Editing a minibinder against flavin reductase

The target is flavin reductase from Hyphomicrobiales, possibly a single domain of it: MAWTSPQRSPIDRSEFAEAMSNLAATVCVVAAHWQGERQGRTATAVLSLSADPPSVLVSINRTCRLAELILATGRFSVAMLASNQETIADAFAGKFGDIDRFSVGDWQNWKSGAPRLSSAAASIECELIGSMSIPTHLVIAGAVVETKLVKEATPLLWHRRQYHRPTPLSGWPTLSSEEPQPWPTQAD

The starting binder has 68 residues: LELELPNPEDNELRAKMYKGLAQMALAMYGAGDEDFDLEDYEETMQDVRKRYKEDFGQDISSDELLAQ

Co-folded model of the target and the binder:
Amino acid sequence: MAWTSPQRSPIDRSEFAEAMSNLAATVCVVAAHWQGERQGRTATAVLSLSADPPSVLVSINRTCRLAELILATGRFSVAMLASNQETIADAFAGKFGDIDRFSVGDWQNWKSGAPRLSSAAASIECELIGSMSIPTHLVIAGAVVETKLVKEATPLLWHRRQYHRPTPLSGWPTLSSEEPQPWPTQAD
Amino acid sequence: LELELPNPEDNELRAKMYKGLAQMALAMYGAGDEDFDLEDYEETMQDVRKRYKEDFGQDISSDELLAQ
């Protein structure tokens, strides 16, 4: 099937951006280590790539030091933050200025040396299996080689450019949840 | 657009990477990443479609790239 030009004019860019901000995403920290140096960056550009092999895609600003460490070592980690870890998200987004970001949160190491955040909702250790450079970003594929999950943790979400936490649907059995419910936008 | 794979003959992974990049571009633009605007999104999609045609000999639409 061939695609042709749209019959209607597309919406403008600001309207598109507003619509896309409704795609909620888990707030993550992508991190790497090389020869005693640790780098990490808050990110929401983390997607599943494939289940076979188990792999993820991550996007990082092309010019950041983290990108250099990942390409040099072929190793990185992704910490999917829990809903009580917004201060860690802020630290790794650079909101606290020139500090040691790894002093915020309890960081351990994976076998590869990649940093691992204790009590993240989910944490994965990745081996680089491919990369794509675009003008603004390095997009990396990682095979997932280890995981650590925290049962019943709630994720920290990014929605409409704000932090959120999900609220379970009260009083609804799993079977009745096939009918969509309004998404809650406020904490507890 | 530069793609690096450990096995350059892995065409299944190559196709997944192109489709993954399209999904990533959409996600980055939707998240409000101030370093990735609509022009970046459009250029990325155009580059992916161009490279896909070069590698596989077939046109692919943005809709097909974003489809599972």

The site centres on target strands bearing Leu47, Leu57, Met132, Ile134 and Val139, with a nearby helix presenting Arg13, Phe16 and Met20. The binder pairs a short strand with the backbone of target Ser131 and Ser133, while its first helix lays Met17, Leu21, Met24 and Met28 across this largely nonpolar surface.

All structures and outcomes here are computed predictions about the interface, not measurements. Each candidate is made from, and compared with, the incumbent, the best design so far.

1. Would P6K/K16G/G20A hurt the binder's predicted grip on the target? Yes, modelled binding weakens, and the starting design stays. In the binder's loop, Lys6 adds a backbone hydrogen bond to target Ile129. In the helix, however, Gly16 loses lysine's hydrogen bonds to target Ser50 and Asp52, and Ala20 only grazes the surface. The lost bonds may contribute, but no edit can be blamed individually.

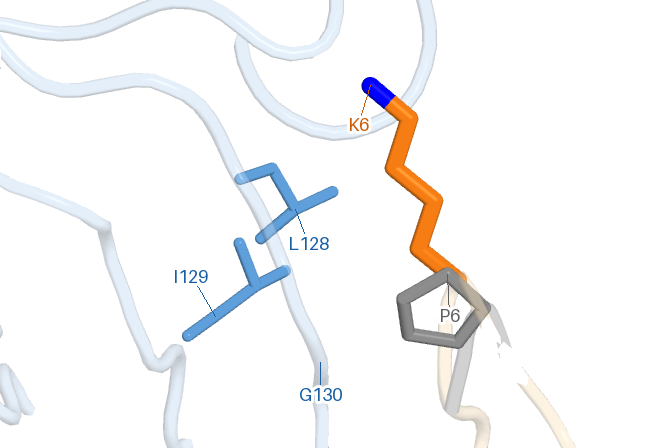
P6K is shown near target Leu128, Ile129 and Gly130, with the old side chain gray, the new one orange and target residues blue. These views use one predicted model apiece and draw its polar contacts as dashes; the text follows the consensus of the predictions, so the two can differ.

2. Is M28I/Y29F/G30A likely to strengthen binding? No, it is predicted to weaken it, so these helix edits are dropped. Ile28 lacks methionine's contact with target Ala45. Phe29 keeps target Phe16 but, having no hydroxyl, loses the hydrogen bond to the Arg13 backbone. Ala30 trades a backbone bond with target Ser21 for contact with Met20. The whole pose also shifts, which obscures the cause.

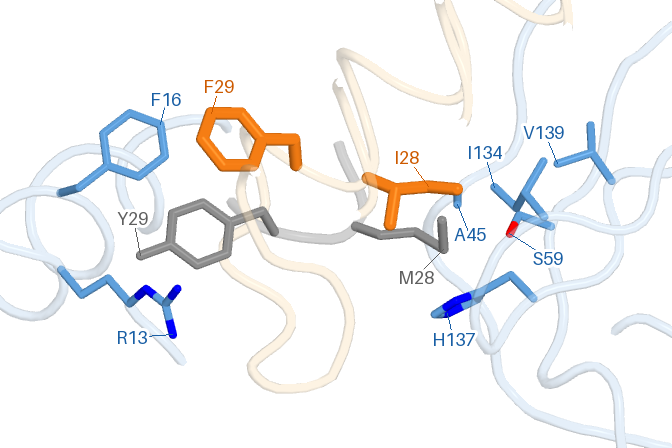
M28I and Y29F appear with target Arg13, Phe16, Ala45, Ser59 and His137.

3. Is my colleague right to expect L3I to bind more poorly than the incumbent? No, predicted binding is comparable, and the edit is not adopted. Leucine and isoleucine at this strand position both rest against target Met132, which suggests that either branched, nonpolar shape serves.

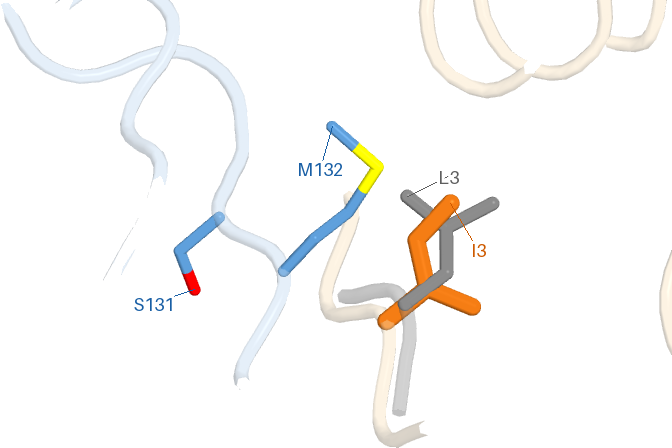
L3I is shown beside target Ser131 and Met132.

4. What is the predicted effect of L1M/L3Y/M28Q on binding? Decline, and a large one, so the incumbent stands. Met1 finds no stable partner, and Tyr3 still meets target Met132. Gln28 hydrogen bonds to target Ser59 and His137 but leaves Ala45, while binder Met17 loses target Gly130 and Ser131. The new bonds may not repay the lost nonpolar packing, though the edits are not separated.

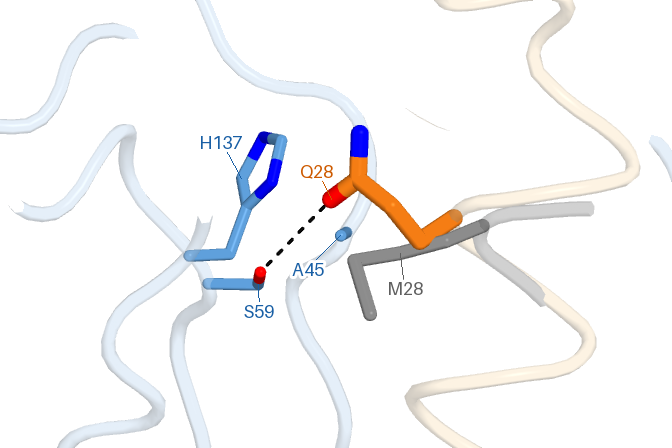
M28Q is shown with target Ala45, Ser59 and His137.

5. Does L3I/K16G/Y29A sacrifice predicted binding strength? No, computed strength is preserved, though the incumbent stays. Ile3 keeps target Met132, Gly16 gives up the bonds to target Ser50 and Asp52, and Ala29 touches target Phe16 and Met20 without bonding to Arg13. New contacts elsewhere may compensate, including a salt bridge from binder Asp37 to target Arg13. Neither Lys16 nor Tyr29 appears indispensable to the binder.

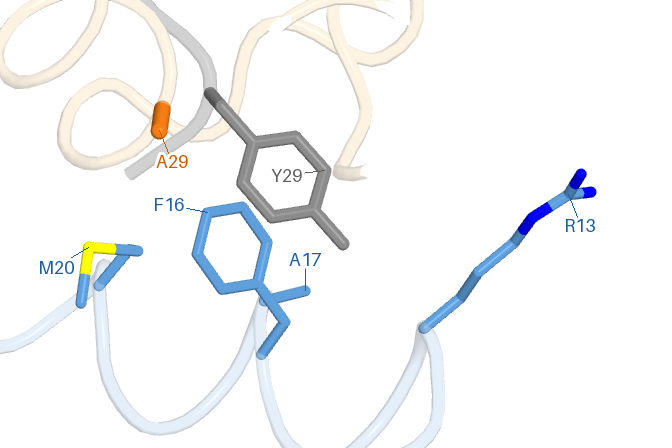
Y29A is shown with target Arg13, Phe16, Ala17 and Met20.

6. Would K16H/L21K/F36S hurt the modelled grip? Yes, predicted binding is far weaker, and the candidate is discarded. No reliable pose emerges, so only the old contacts offer clues. Leu21 sits against target Met132, Ile134 and Val139, where burying a charged lysine is probably costly. The other edits remove a ring from target Ile134 and His137 and replace the lysine that bonds to target Ser50.

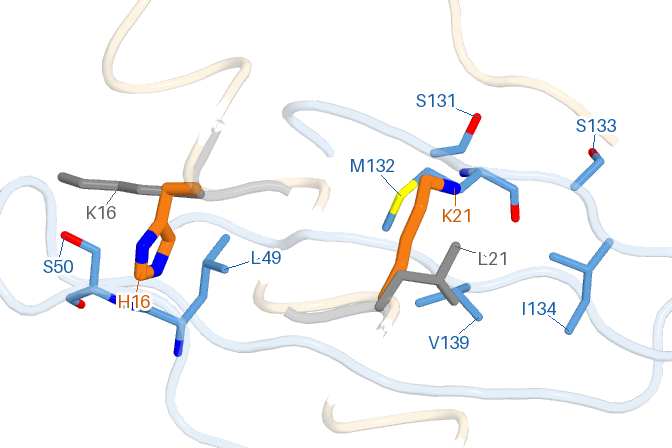
K16H and L21K are laid onto the earlier design's pose, near target Ser50, Met132, Ile134 and Val139.

7. Is L3I/E4Y/Y29I likely to strengthen binding? Yes, the prediction improves, and all three edits enter the incumbent. Ile3 still touches target Met132, and Tyr4 retains the backbone bond to target Ser131. Ile29 keeps target Phe16 but loses Arg13 and Ala17. These contacts do not explain the gain. Isoleucine and tyrosine generally suit strands, so a steadier binder strand is one possibility.

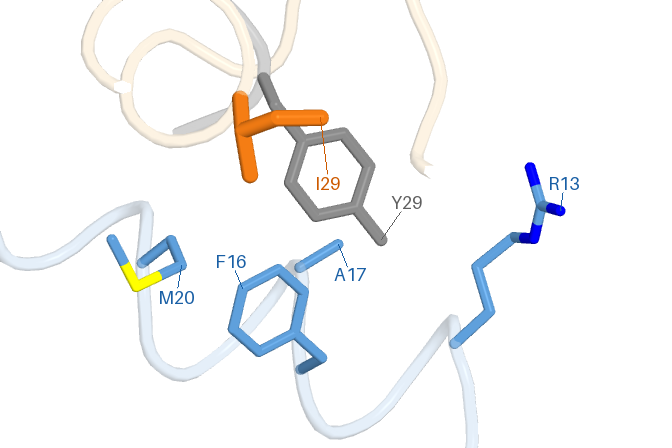
Y29I appears beside target Arg13, Phe16, Ala17 and Met20.

8. My colleague expects Y4E/P6K/I29F to bind more poorly than the incumbent; is that so? No, computed binding is about equal, and nothing is carried forward. Lys6 gains a salt bridge to target Glu127 and a backbone bond to Ile129. Glu4 keeps the bond to target Ser131, and Phe29 stays on target Phe16. Gains at one position may be offset at another, though the contacts show no clear cost.

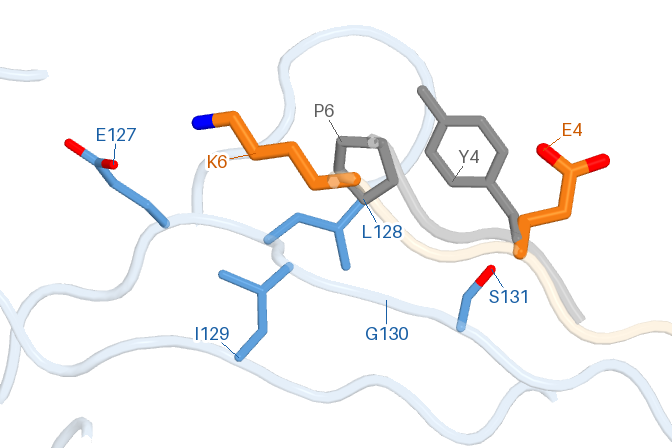
P6K and Y4E are shown along target Glu127 through Ser131.

9. What verdict describes the predicted effect of L1Y/K16D/I29V on binding? Decline. It is steep, and the edits are dropped, even though Tyr1 gains contact with target Ile134 and Pro135, and Val29 touches target Phe16 and Met20. Asp16 loses lysine's bonds to target Ser50 and Asp52. Since candidate 5 tolerates that loss, a negative charge near target Asp52 may be the added problem, but this is not tested alone.

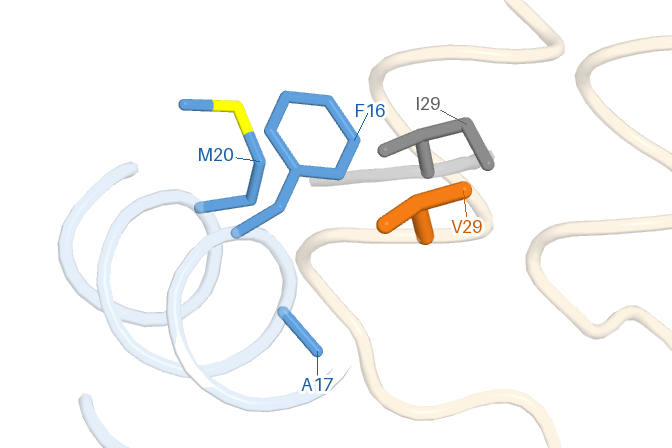
I29V is shown with target Phe16, Ala17 and Met20.

10. Does A31L/D33P/D37M sacrifice modelled binding strength? Yes, the predicted loss is large, and the incumbent remains. The candidate cannot be placed on the target with confidence. In the incumbent, Ala31 brushes target Thr44 and Trp158, loop residue Asp33 hydrogen bonds to target His137, and Asp37 has no lasting partner. Leucine might crowd the helix end, while proline removes a hydrogen-bonding side chain and may distort the loop.

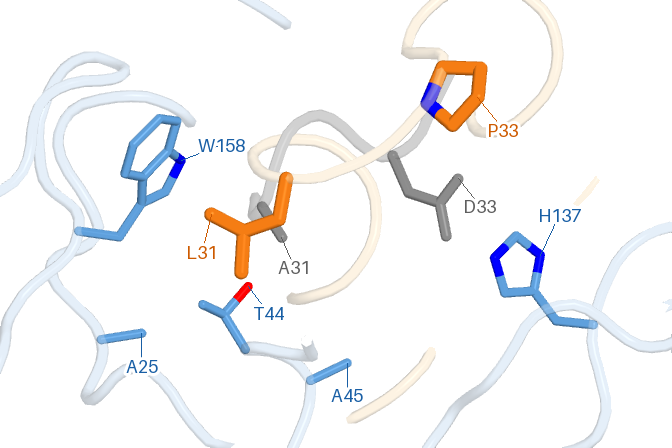
A31L and D33P appear with target Ala25, Thr44, Ala45, His137 and Trp158.

11. Would A27K hurt the binder's predicted grip? No, binding is expected to hold steady, and the incumbent is unchanged. Helix residue Ala27 touches target Leu47, and lysine reaches Ala45 as well, presumably with the nonpolar stem of its side chain. The extra reach brings no clear benefit here.

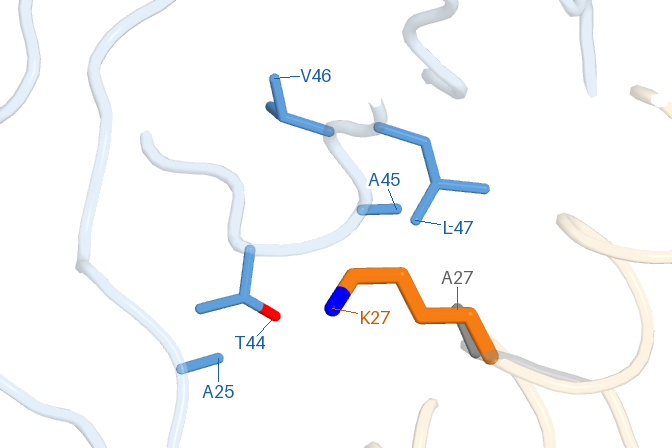
A27K is shown with target Ala25 and Thr44 through Leu47.

12. Is P6K likely to strengthen binding? Yes, predicted binding improves, and Lys6 joins the incumbent. It keeps proline's contact with target Ile129 and adds a backbone hydrogen bond to it. Proline has no backbone NH to donate, so replacing it plausibly extends the strand pairing. Binder Tyr4 also settles against target Gly130, and binder Leu13 against target Ile129. As the edit helps alone, its companions or the different background probably mask the benefit in candidates 1 and 8.

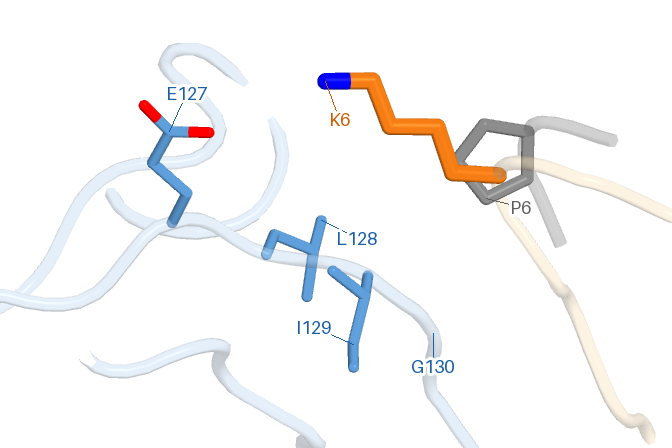
P6K appears alongside target Glu127, Leu128, Ile129 and Gly130.

13. Is Y4W/L5F/M28R predicted to bind more poorly, as my colleague thinks? Yes, far more poorly in the model, so it is set aside. On the strand, Trp4 spreads over target Leu128, Ile129 and Gly130, while Phe5, like leucine, hardly engages. Arg28 hydrogen bonds to target His137 and the Ser59 backbone, but binder Met17 loses target Ser131. As in candidate 4, a polar residue at 28 accompanies a large decline, suggesting without proving a nonpolar preference.

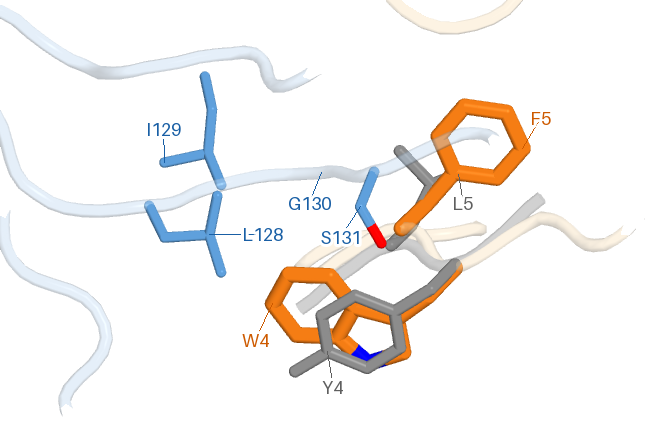
Y4W and L5F are shown along target Leu128 through Ser131.

14. What does the model predict for binding with L21Y? Decline, by a wide margin, so Leu21 stays. Tyrosine meets the same target residues, Met132, Ile134 and Val139, while binder Asp35 loses a hydrogen bond to target Asn61. With its partners unchanged, the likely trouble is fit: a larger, rigid ring with a polar tip may sit badly in this nonpolar patch.

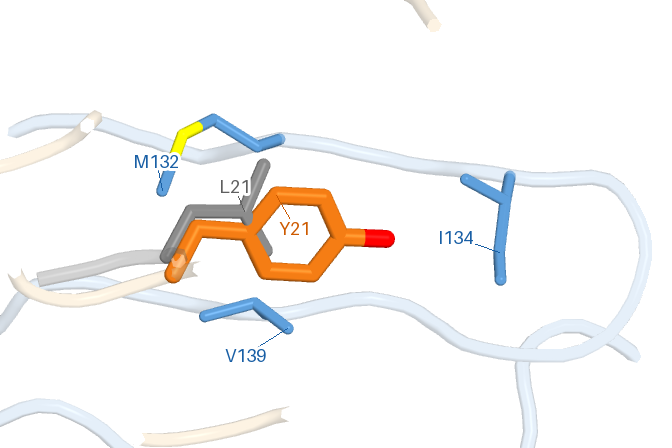
L21Y is shown with target Met132, Ile134 and Val139.

15. Does D63S sacrifice predicted binding strength? No, modelled strength is preserved, and the incumbent keeps Asp63. This third-helix residue only skims target Trp3, and serine makes no consistent contact, so there seems little to gain or lose.

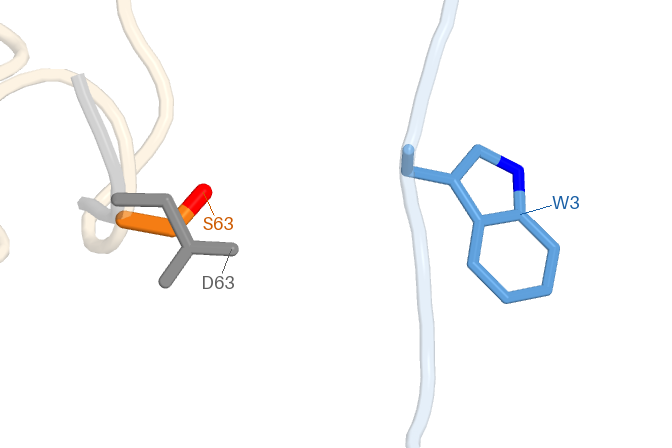
D63S is shown with target Trp3.

16. Would A27K/I29Y/G30A hurt the computed grip? No, it is predicted to improve it, and all three edits are kept. Lys27 lies against target Ala45 and Leu47, where Ala27 by now has no stable contact. The restored Tyr29 exchanges isoleucine's contacts with target Ala17 and Met20 for Arg13 and Phe16, and its backbone bonds to Arg13. Ala30 meets target Phe16 and Met20, where glycine offers little. This packing may outweigh hydrogen bonds lost by binder Ala31, Asp33 and Asp35. A27K alone is neutral on an earlier incumbent, and the credit belongs to the set.

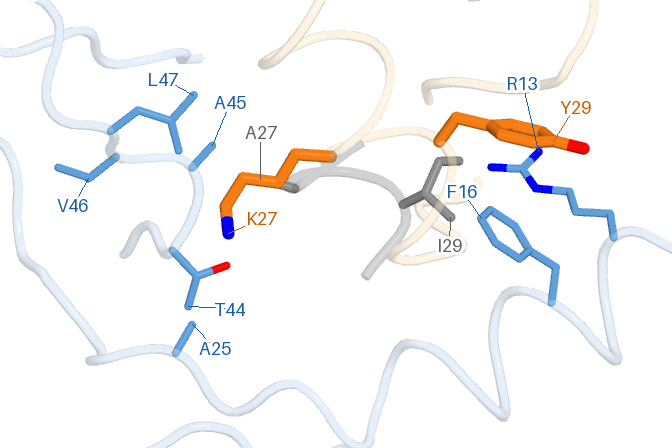
I29Y and A27K appear with target Arg13, Phe16, Ala45 and Leu47.

The best design overall carries L3I/E4Y/P6K/A27K/G30A, has a confidently modelled interface, and is predicted to bind far better than the start: LEIYLKNPEDNELRAKMYKGLAQMALKMYAAGDEDFDLEDYEETMQDVRKRYKEDFGQDISSDELLAQ

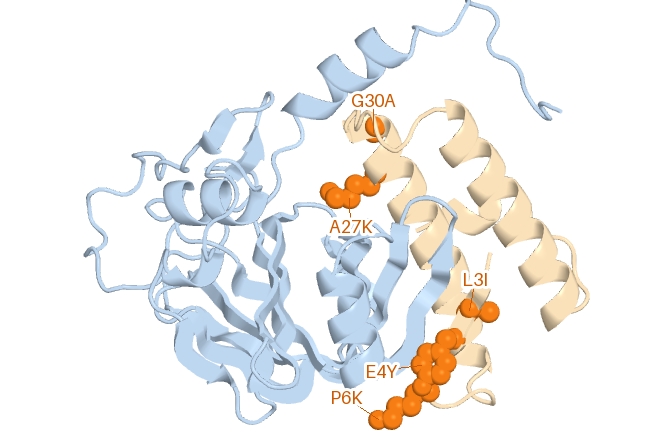
The final complex shows the target in pale blue, the binder in pale orange, and side chains that differ from the start as orange spheres.

For this target, the predictions favor a nonpolar helix face beside a paired strand. Binder Met17, Leu21, Met24 and Met28 cover the target's strands and His137. Leucine is strongly preferred over tyrosine at 21, and every candidate replacing Met28 fares worse, though always with other edits present. Met17 and Met24 are never varied, so their importance is inferred from contacts.

Binder positions 2, 4 and 6 make backbone bonds to target Ser133, Ser131 and Ile129, with position 6 apparently best served by a residue that has a backbone NH. Position 3 accepts leucine or isoleucine against target Met132. Binder Lys27, Tyr29 and Ala30 are favored together, extending the packing from target Leu47 to Phe16 and Met20, although position 29 tolerates several nonpolar shapes. Binder Lys16 suits the polar edge at target Ser50 and Asp52.

The predictions argue against a bulky ring at binder position 21. More tentatively, because the edits come in groups, they disfavor charge at 21, polar side chains at 28, an acid at 16, and added bulk at 31 together with proline at 33. Extra hydrogen bonds alone are no assurance of better predicted binding.